Client: What chemical problem does this site on adenine phosphoribosyltransferase from Lachnoclostridium phytofermentans pose?

Consultant: It mixes an exposed strand edge, greasy patches and acidic loops, so a binder must cover nonpolar surface without stranding polar groups. Everything I describe, structures and binding alike, comes from a model and is unmeasured.

Client: Here is the target: MKKLEEYVRSIPDFPEEGIIFRDVTSVLQDKDSLKMSIDQMQENLNGLDFDVIVGPESRGFIFGVPIAYNLNKAFIPVRKKGKLPCETVEMEYALEYGTATIEMHKDSIKPGQKVVIIDDLIATGGTIEAITKLIEQLGGEVVKIVFLMELEGLMGREKLKGYDIASVIKYAGK

And the starting 77-residue minibinder: RRLEFPATLTLGRVLRLLLDDYRKREPAYIELFPDSHDDNVWVAQFIDARTPPSNPRVLGTAVVARFEDGSFVAVLR

Structure prediction before any mutation:
């Protein structure tokens, strides 16, 4: 059986020579790797007492919903500002190239709830840090954060220092 | 370090310009990852072409963003 990282498709010389494009969604196109990705991310939650799963658009939904389904938990989406229809809380945060604003429904997290965050890739960690702040503003406690992939060289794990973080596939950094 | 690129360039051309600069010093290639949350953002890792894929030496990284007007910014580490 192939390891999960072998299912992440590499497209050589795309868009130009000397560039290897990592097609991270190729995991979804194969039934074995789809199952492996969900199962291996979910294994990081074994024995953990928690109430709800939170995940950001777009690819955090793809992995967060199946895990929430398997574990019989609610799934709470985080979206870019302006996409959720009801009363929201929002967080503006800095990116290296600008700013972004995310939002959650105001009634999605109850005070004292234990929250797991699911996403597919951690790079700089800025979006996840903003999500942790939104959850805590609503009175939730972030008890674990799980990623499919981690780019160690962008130091997202350091930005999220103080949280329990797991990643299934790690790409070495400088 | 922050580099800006005009809207007349494609993503591929921007990445090649960054790669060509690294190649002045060492043989290199890019591993390119699409950002999880924004379709107009990519992460580029610059890899020493002499090292095996199983144990790569990362020379540096860049976050590349395309703005609505088609221009780009690259933030290098």
């Amino acid at each position: 059986m192939k390891k999960l990282e072998e299912y992440v498709r590499s497209i050589p010389d795309f868009p130009e020579e000397g560039i290897i494009f990592r097609d991270v969604t190729s995991v979804l196109q194969d039934k074995d790797s789809l199952k492996m990705s969900i199962d291996q991310m979910q294994e990081n939650l074994n024995g953990l007492d928690f109430d709800v799963i939170v995940g950001p658009e777009s690819r955090g939904f793809i992995f967060g919903v199946p895990i929430a389904y398997n574990l019989n938990k609610a799934f709470i989406p985080v979206r870019k500002k302006g996409k959720l229809p009801c009363e929201t809380v929002e967080m503006e945060y800095a990116l290296e190239y600008g700013t972004a604003t995310i939002e959650m429904h105001k009634d999605s997290i109850k005070p004292g709830q234990k929250v797991v965050i699911i996403d597919d890739l951690i790079a700089t960690g800025g979006t996840i840090e903003a999500i942790t702040k939104l959850i805590e503003q609503l009175g939730g406690e972030v008890v674990k954060i799980v990623f499919l992939m981690e780019l160690e060289g962008l130091m997202g794990r350091e930005k999220l220092k103080g949280y329990d973080i797991a990643s299934v596939i790690k790409y070495a950094g400088k | 370090r922050r580099l800006e690129f005009p809207a007349t360039l494609t993503l591929g051309r921007v990445l090649r310009l960054l790669l060509d600069d690294y190649r002045k010093r060492e043989p290199a290639y890019i591993e390119l990852f699409p950002d999880s949350h924004d379709d107009n953002v990519w992460v580029a890792q610059f890899i020493d072409a002499r090292t095996p894929p199983s144990n790569p030496r990362v020379l540096g990284t860049a976050v590349v963003a395309r703005f609505e007007d088609g221009s780009f910014v690259a933030v290098l580490r």

How do they meet?

Consultant: The binder's second strand pairs with the target backbone from Gly18 to Arg22. Its first helix lies against target Pro15 to Ile19, and its His37 reaches target Asp119 and Thr127. We compare each variant with the incumbent, the best design so far.

Client: What does p.Gln45Phe do in the binder's third strand?

Consultant: It outperforms the start in silico and becomes the incumbent. Gln45 only grazes the target, whereas phenylalanine rests against target Leu151, Leu154, Tyr171 and Gly173. A nonpolar side chain probably suits this greasy patch better than an amide. Binder Glu31 also gains a hydrogen bond to target Tyr171.

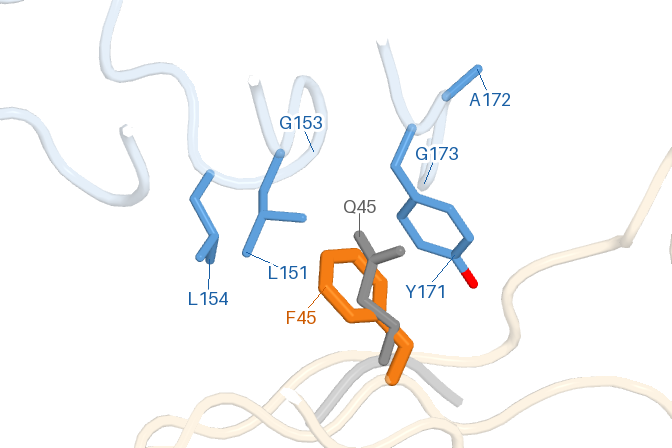
The p.Gln45Phe substitution near target Leu151, Leu154 and Tyr171, with the old side chain gray, the new one orange and target residues blue. Throughout, dashed lines are the polar contacts of just the one model drawn; the discussion ignores those that don't recur across predictions.

Client: And p.Arg13Glu/p.Glu31Thr/p.Val75Tyr?

Consultant: Predicted affinity is about level, so the incumbent stays. Binder Thr31 gives up the salt bridge to target Arg22 but still bonds to Tyr171. Binder Tyr75 adds a hydrogen bond to the target's Glu96 backbone and packing on Tyr97, while position 13 remains marginal. Gains and losses may cancel.

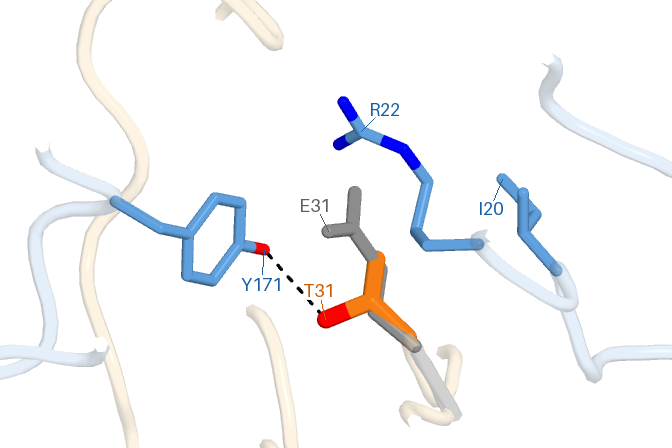
The p.Glu31Thr substitution beside target Ile20, Arg22 and Tyr171.

Client: What about p.Val43Asn, in the third strand?

Consultant: Predicted affinity is higher, and we carry it forward. Asparagine lies against target Leu151 and Leu154 just as valine does. Binder Phe45 now touches target Gly153, and binder Glu31 packs against target Arg22. That suggests a small resettling, but the contacts don't really explain why a polar residue helps here.

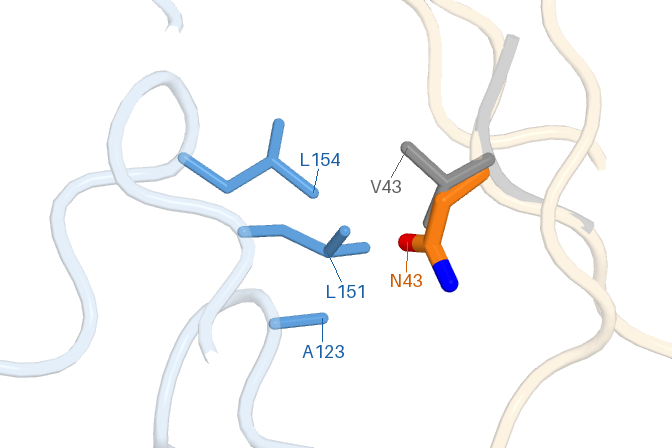
The p.Val43Asn substitution near target Ala123, Leu151 and Leu154.

Client: How does p.Gly12Ala fare in the first helix?

Consultant: It underperforms in silico and is dropped. Glycine only skims the target's Pro15 loop; alanine presses on Pro15, and binder Glu31 loses its packing on target Arg22. Alanine normally favors helices, but perhaps this close approach leaves little room for a methyl group.

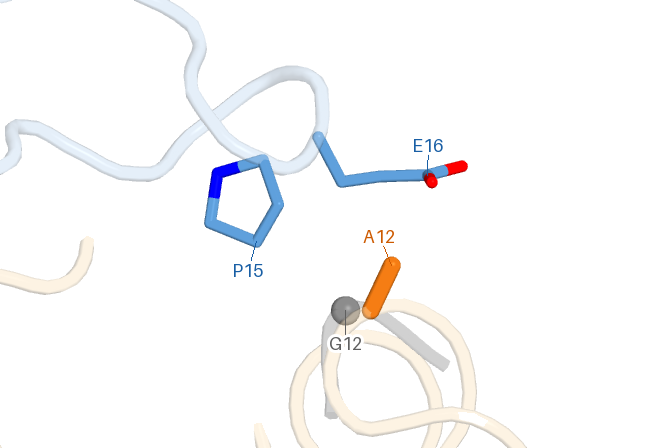
The p.Gly12Ala substitution beside target Pro15 and Glu16.

Client: And p.Arg23His, further along that helix?

Consultant: Predicted affinity is lower, so arginine stays. Binder Arg23 forms a salt bridge with target Glu17, whereas histidine finds no lasting partner, and binder Arg16 loses its bridge to Glu17 too. Shorter and mostly neutral, histidine is probably a poor match for this acidic loop.

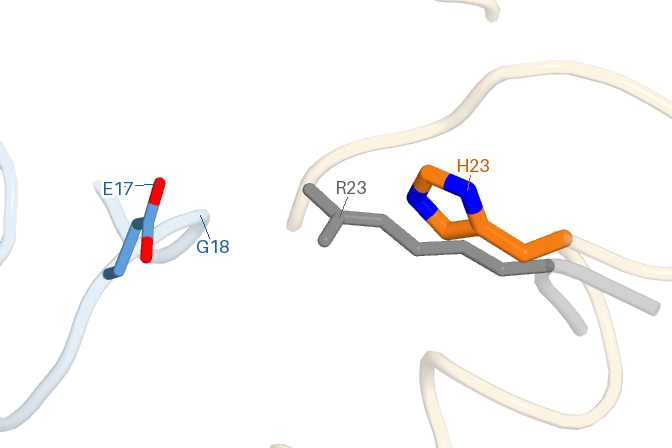
The p.Arg23His substitution near target Glu17 and Gly18.

Client: What comes of p.Glu31Asp/p.Ser36Asn/p.Val75Tyr?

Consultant: It ties with the incumbent in silico and isn't kept. Binder Asp31 preserves the salt bridge to target Arg22. In the binder's loop, Asn36 retains serine's hydrogen bonds to target Asp119 and Asp120, adding contact with Arg59 and a bond to the Leu121 backbone. Binder Tyr75 again reaches target Tyr97, but His37 loses its packing on target Asp119. Together, the extra contacts bring no net benefit.

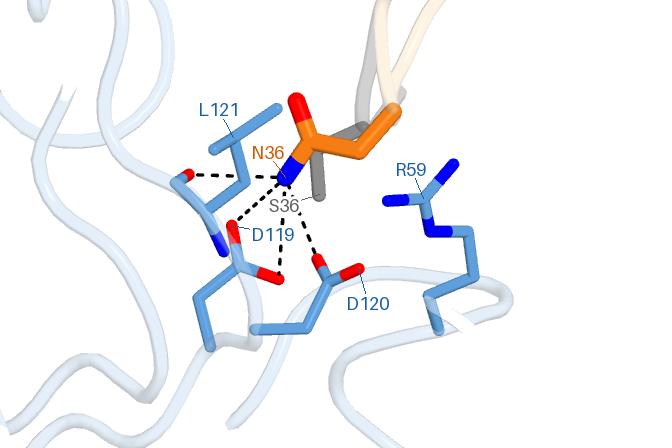
The p.Ser36Asn substitution among target Arg59, Asp119, Asp120 and Leu121.

Client: What about p.Val75Phe alone, in the fifth strand?

Consultant: There is no appreciable change in predicted affinity, and valine remains. Valine touches target Glu96, and the ring extends that to Tyr97. Covering more of this loop apparently adds little.

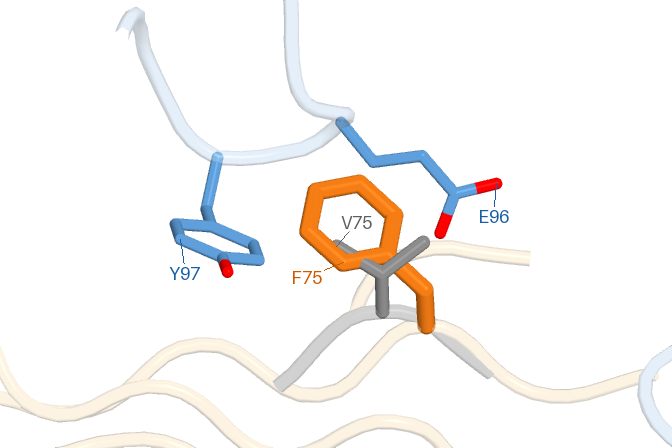
The p.Val75Phe substitution beside target Glu96 and Tyr97.

Client: And p.Pro53Glu, in a binder loop?

Consultant: The modelled result is much the same, so we keep proline. Neither residue holds a stable contact with the target, which probably explains the indifference. Binder Glu31 stops packing on target Arg22 here too, so that loss alone is unlikely to explain the Ala12 result.

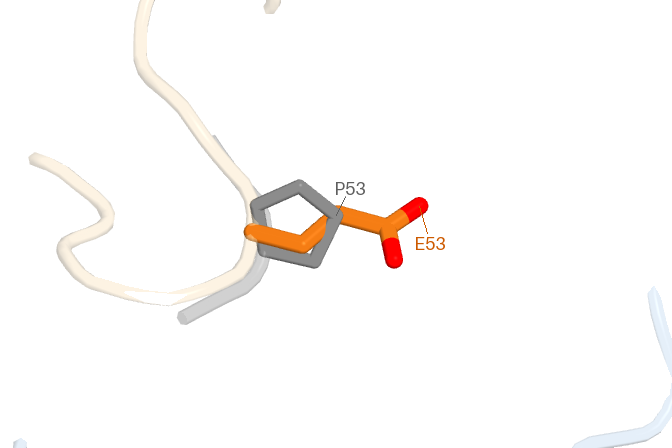
The p.Pro53Glu substitution, with no target residue close enough to draw.

Client: How does p.Glu31Gln do in the pairing strand?

Consultant: It matches the incumbent in silico without replacing it. Glutamine trades the salt bridge with target Arg22 for a hydrogen bond, loses the bond to Tyr171, and packs against Ile20 as well as both of those. The negative charge seems dispensable, perhaps because exposed ion pairs compete with water.

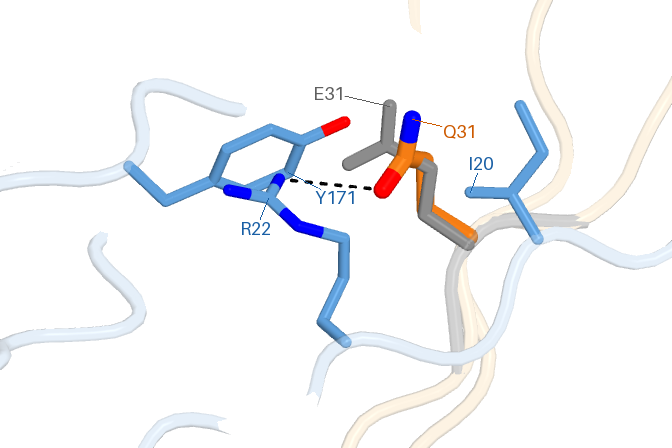
The p.Glu31Gln substitution near target Ile20, Arg22 and Tyr171.

Client: What happens with p.Leu17Arg/p.Tyr29Glu/p.Glu31Val?

Consultant: This variant outperforms in silico, and all three substitutions enter the incumbent. Binder Val31 replaces glutamate's polar bonds with packing across target Ile20, Arg22 and Tyr171, and valine is well suited to strands. Binder Glu29 keeps tyrosine's contact with target Gly18 but releases Ile20, which binder Pro53 now touches. Position 17, in the helix, has no sustained target contact either way. Valine is a plausible contributor, but no variant isolates it.

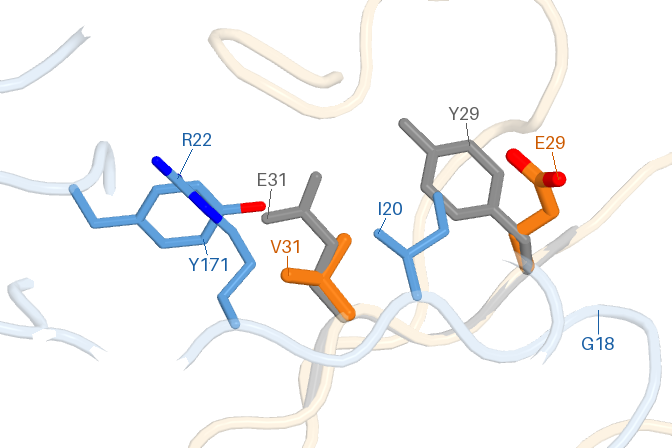
The p.Glu31Val and p.Tyr29Glu substitutions near target Gly18, Ile20, Arg22 and Tyr171.

Client: And p.Leu15Met/p.Leu32Phe/p.Asp35Leu?

Consultant: Predicted affinity is far lower, so none is adopted. In the binder's helix, Met15 keeps leucine's contact with target Ile19 but loses Pro15. Binder Phe32 preserves the strand pairing and the packing on target Ile19 and Phe21, while loop position 35 stays peripheral. Binder His37 loses its backbone hydrogen bond to target Lys80, although binder Asp38 gains a salt bridge there. Added bulk or an altered loop might disturb the fit; we can't apportion the blame.

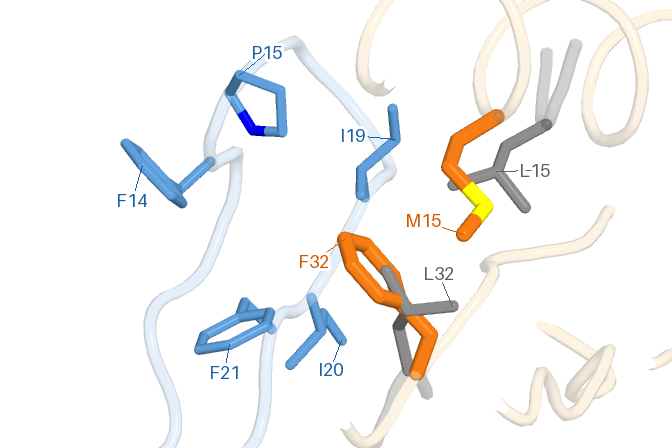
The p.Leu32Phe and p.Leu15Met substitutions near target Phe14, Pro15, Ile19 and Phe21.

Client: What does p.Phe45Ile do?

Consultant: In silico it is roughly even, and phenylalanine stays. Isoleucine holds on to target Leu151 and Tyr171 but gives up Leu154 and Gly153, the latter now touched by binder Thr61. I infer that nonpolar coverage matters more here than an aromatic ring.

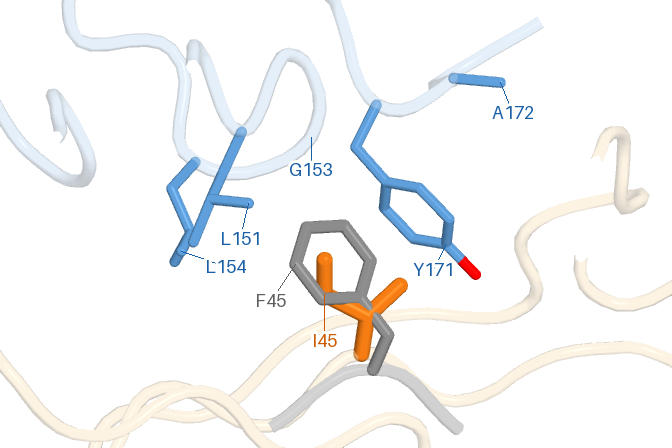
The p.Phe45Ile substitution near target Leu151, Gly153, Leu154 and Tyr171.

Client: How about p.Leu19Tyr/p.Phe45Tyr/p.Ala65Leu?

Consultant: It underperforms by a wide margin in silico and is set aside. Binder Tyr19 loses leucine's contact with target Gly18, and the same helix loses packing on target Pro15 and Glu16. Binder Tyr45 gains hydrogen bonds to the target backbone at Glu152, Gly153 and Tyr171 but no longer packs on Leu154. In the fourth strand, Leu65 touches target Tyr97 as alanine does. A displaced helix could outweigh the new bonds, though no substitution can be singled out.

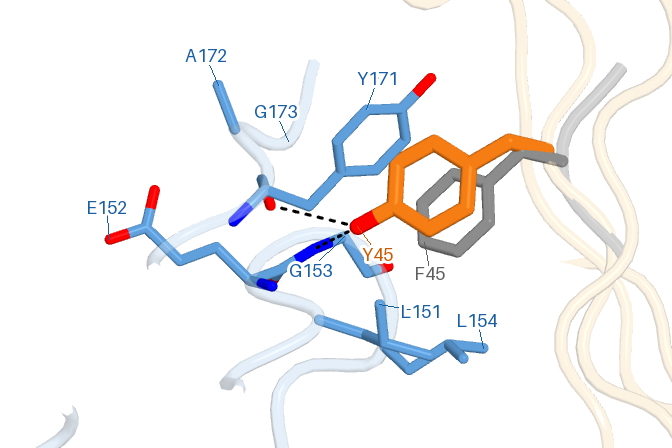
The p.Phe45Tyr substitution near target Leu151, Glu152, Gly153 and Tyr171.

Client: And p.Phe67His, in the fourth strand?

Consultant: Predicted affinity is much lower, so the incumbent stands. Both rings only brush target Tyr97, so direct contacts don't explain the drop. However, binder Arg13 and Arg16 lose their hold on target Glu16. Phenylalanine may support the binder's own fold, keeping the helix positioned in a way the more polar histidine cannot.

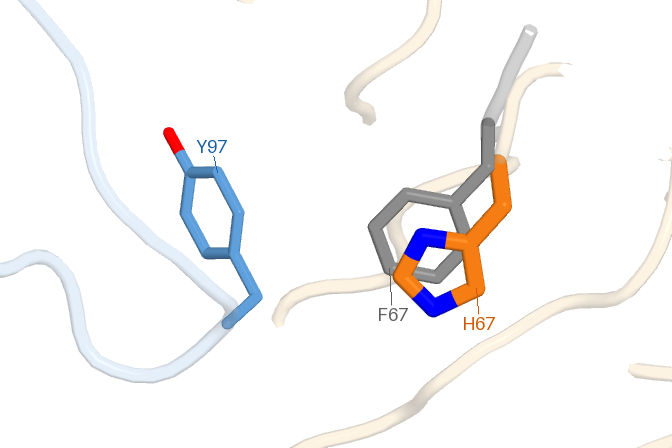
The p.Phe67His substitution near target Tyr97.

Client: What of p.Val75His?

Consultant: Predicted affinity is essentially unchanged, and valine is retained. Histidine keeps the packing on target Glu96 and adds a hydrogen bond to its backbone. As with phenylalanine, an extra contact at this position seems to count for little.

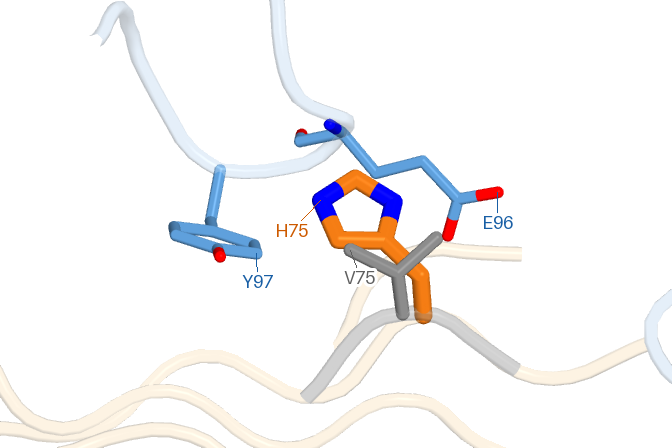
The p.Val75His substitution beside target Glu96 and Tyr97.

Client: Which design comes out best overall?

Consultant: The one carrying p.Leu17Arg/p.Tyr29Glu/p.Glu31Val/p.Val43Asn/p.Gln45Phe. It far outperforms the start in silico, with a confidently predicted interface.

Its sequence is: RRLEFPATLTLGRVLRRLLDDYRKREPAEIVLFPDSHDDNVWNAFFIDARTPPSNPRVLGTAVVARFEDGSFVAVLR

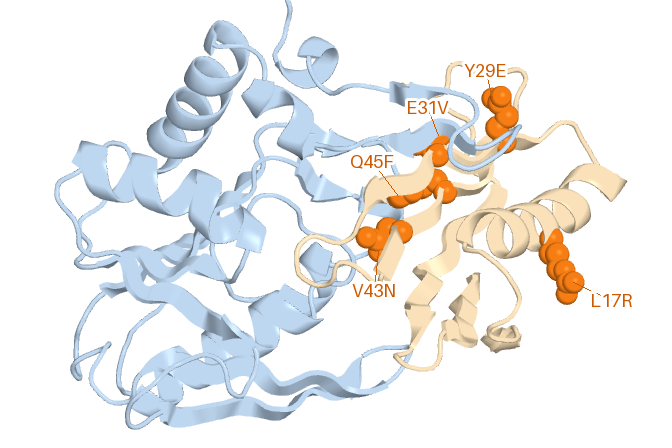
The final complex, with the target pale blue, the binder pale orange and side chains that differ from the start as orange spheres.

Client: So what does this target want from a binder?

Consultant: The predictions favor a nonpolar side chain at binder position 45, phenylalanine or isoleucine, over target Leu151 and Tyr171, with asparagine preferred to valine at 43. They favor a long, positive residue at binder position 23, facing target Glu17. Binder position 31 needs no charge, and valine serves there alongside Arg17 and Glu29.

The best model also rests on backbone pairing through binder Ile30 and Leu32, and on hydrogen bonds from binder Ser36 and His37 to the target's Asp119 region, though the value of these is never isolated. Binder positions 53 and 75 tolerate the changes tried without benefit.

The predictions argue against enlarging binder Gly12, putting histidine at 23 or 67, and either combination that alters Leu15 or Leu19. Above all, they favor keeping the binder's helix seated on target Pro15 to Glu17: the largest predicted losses all loosen that contact, even when new bonds form elsewhere.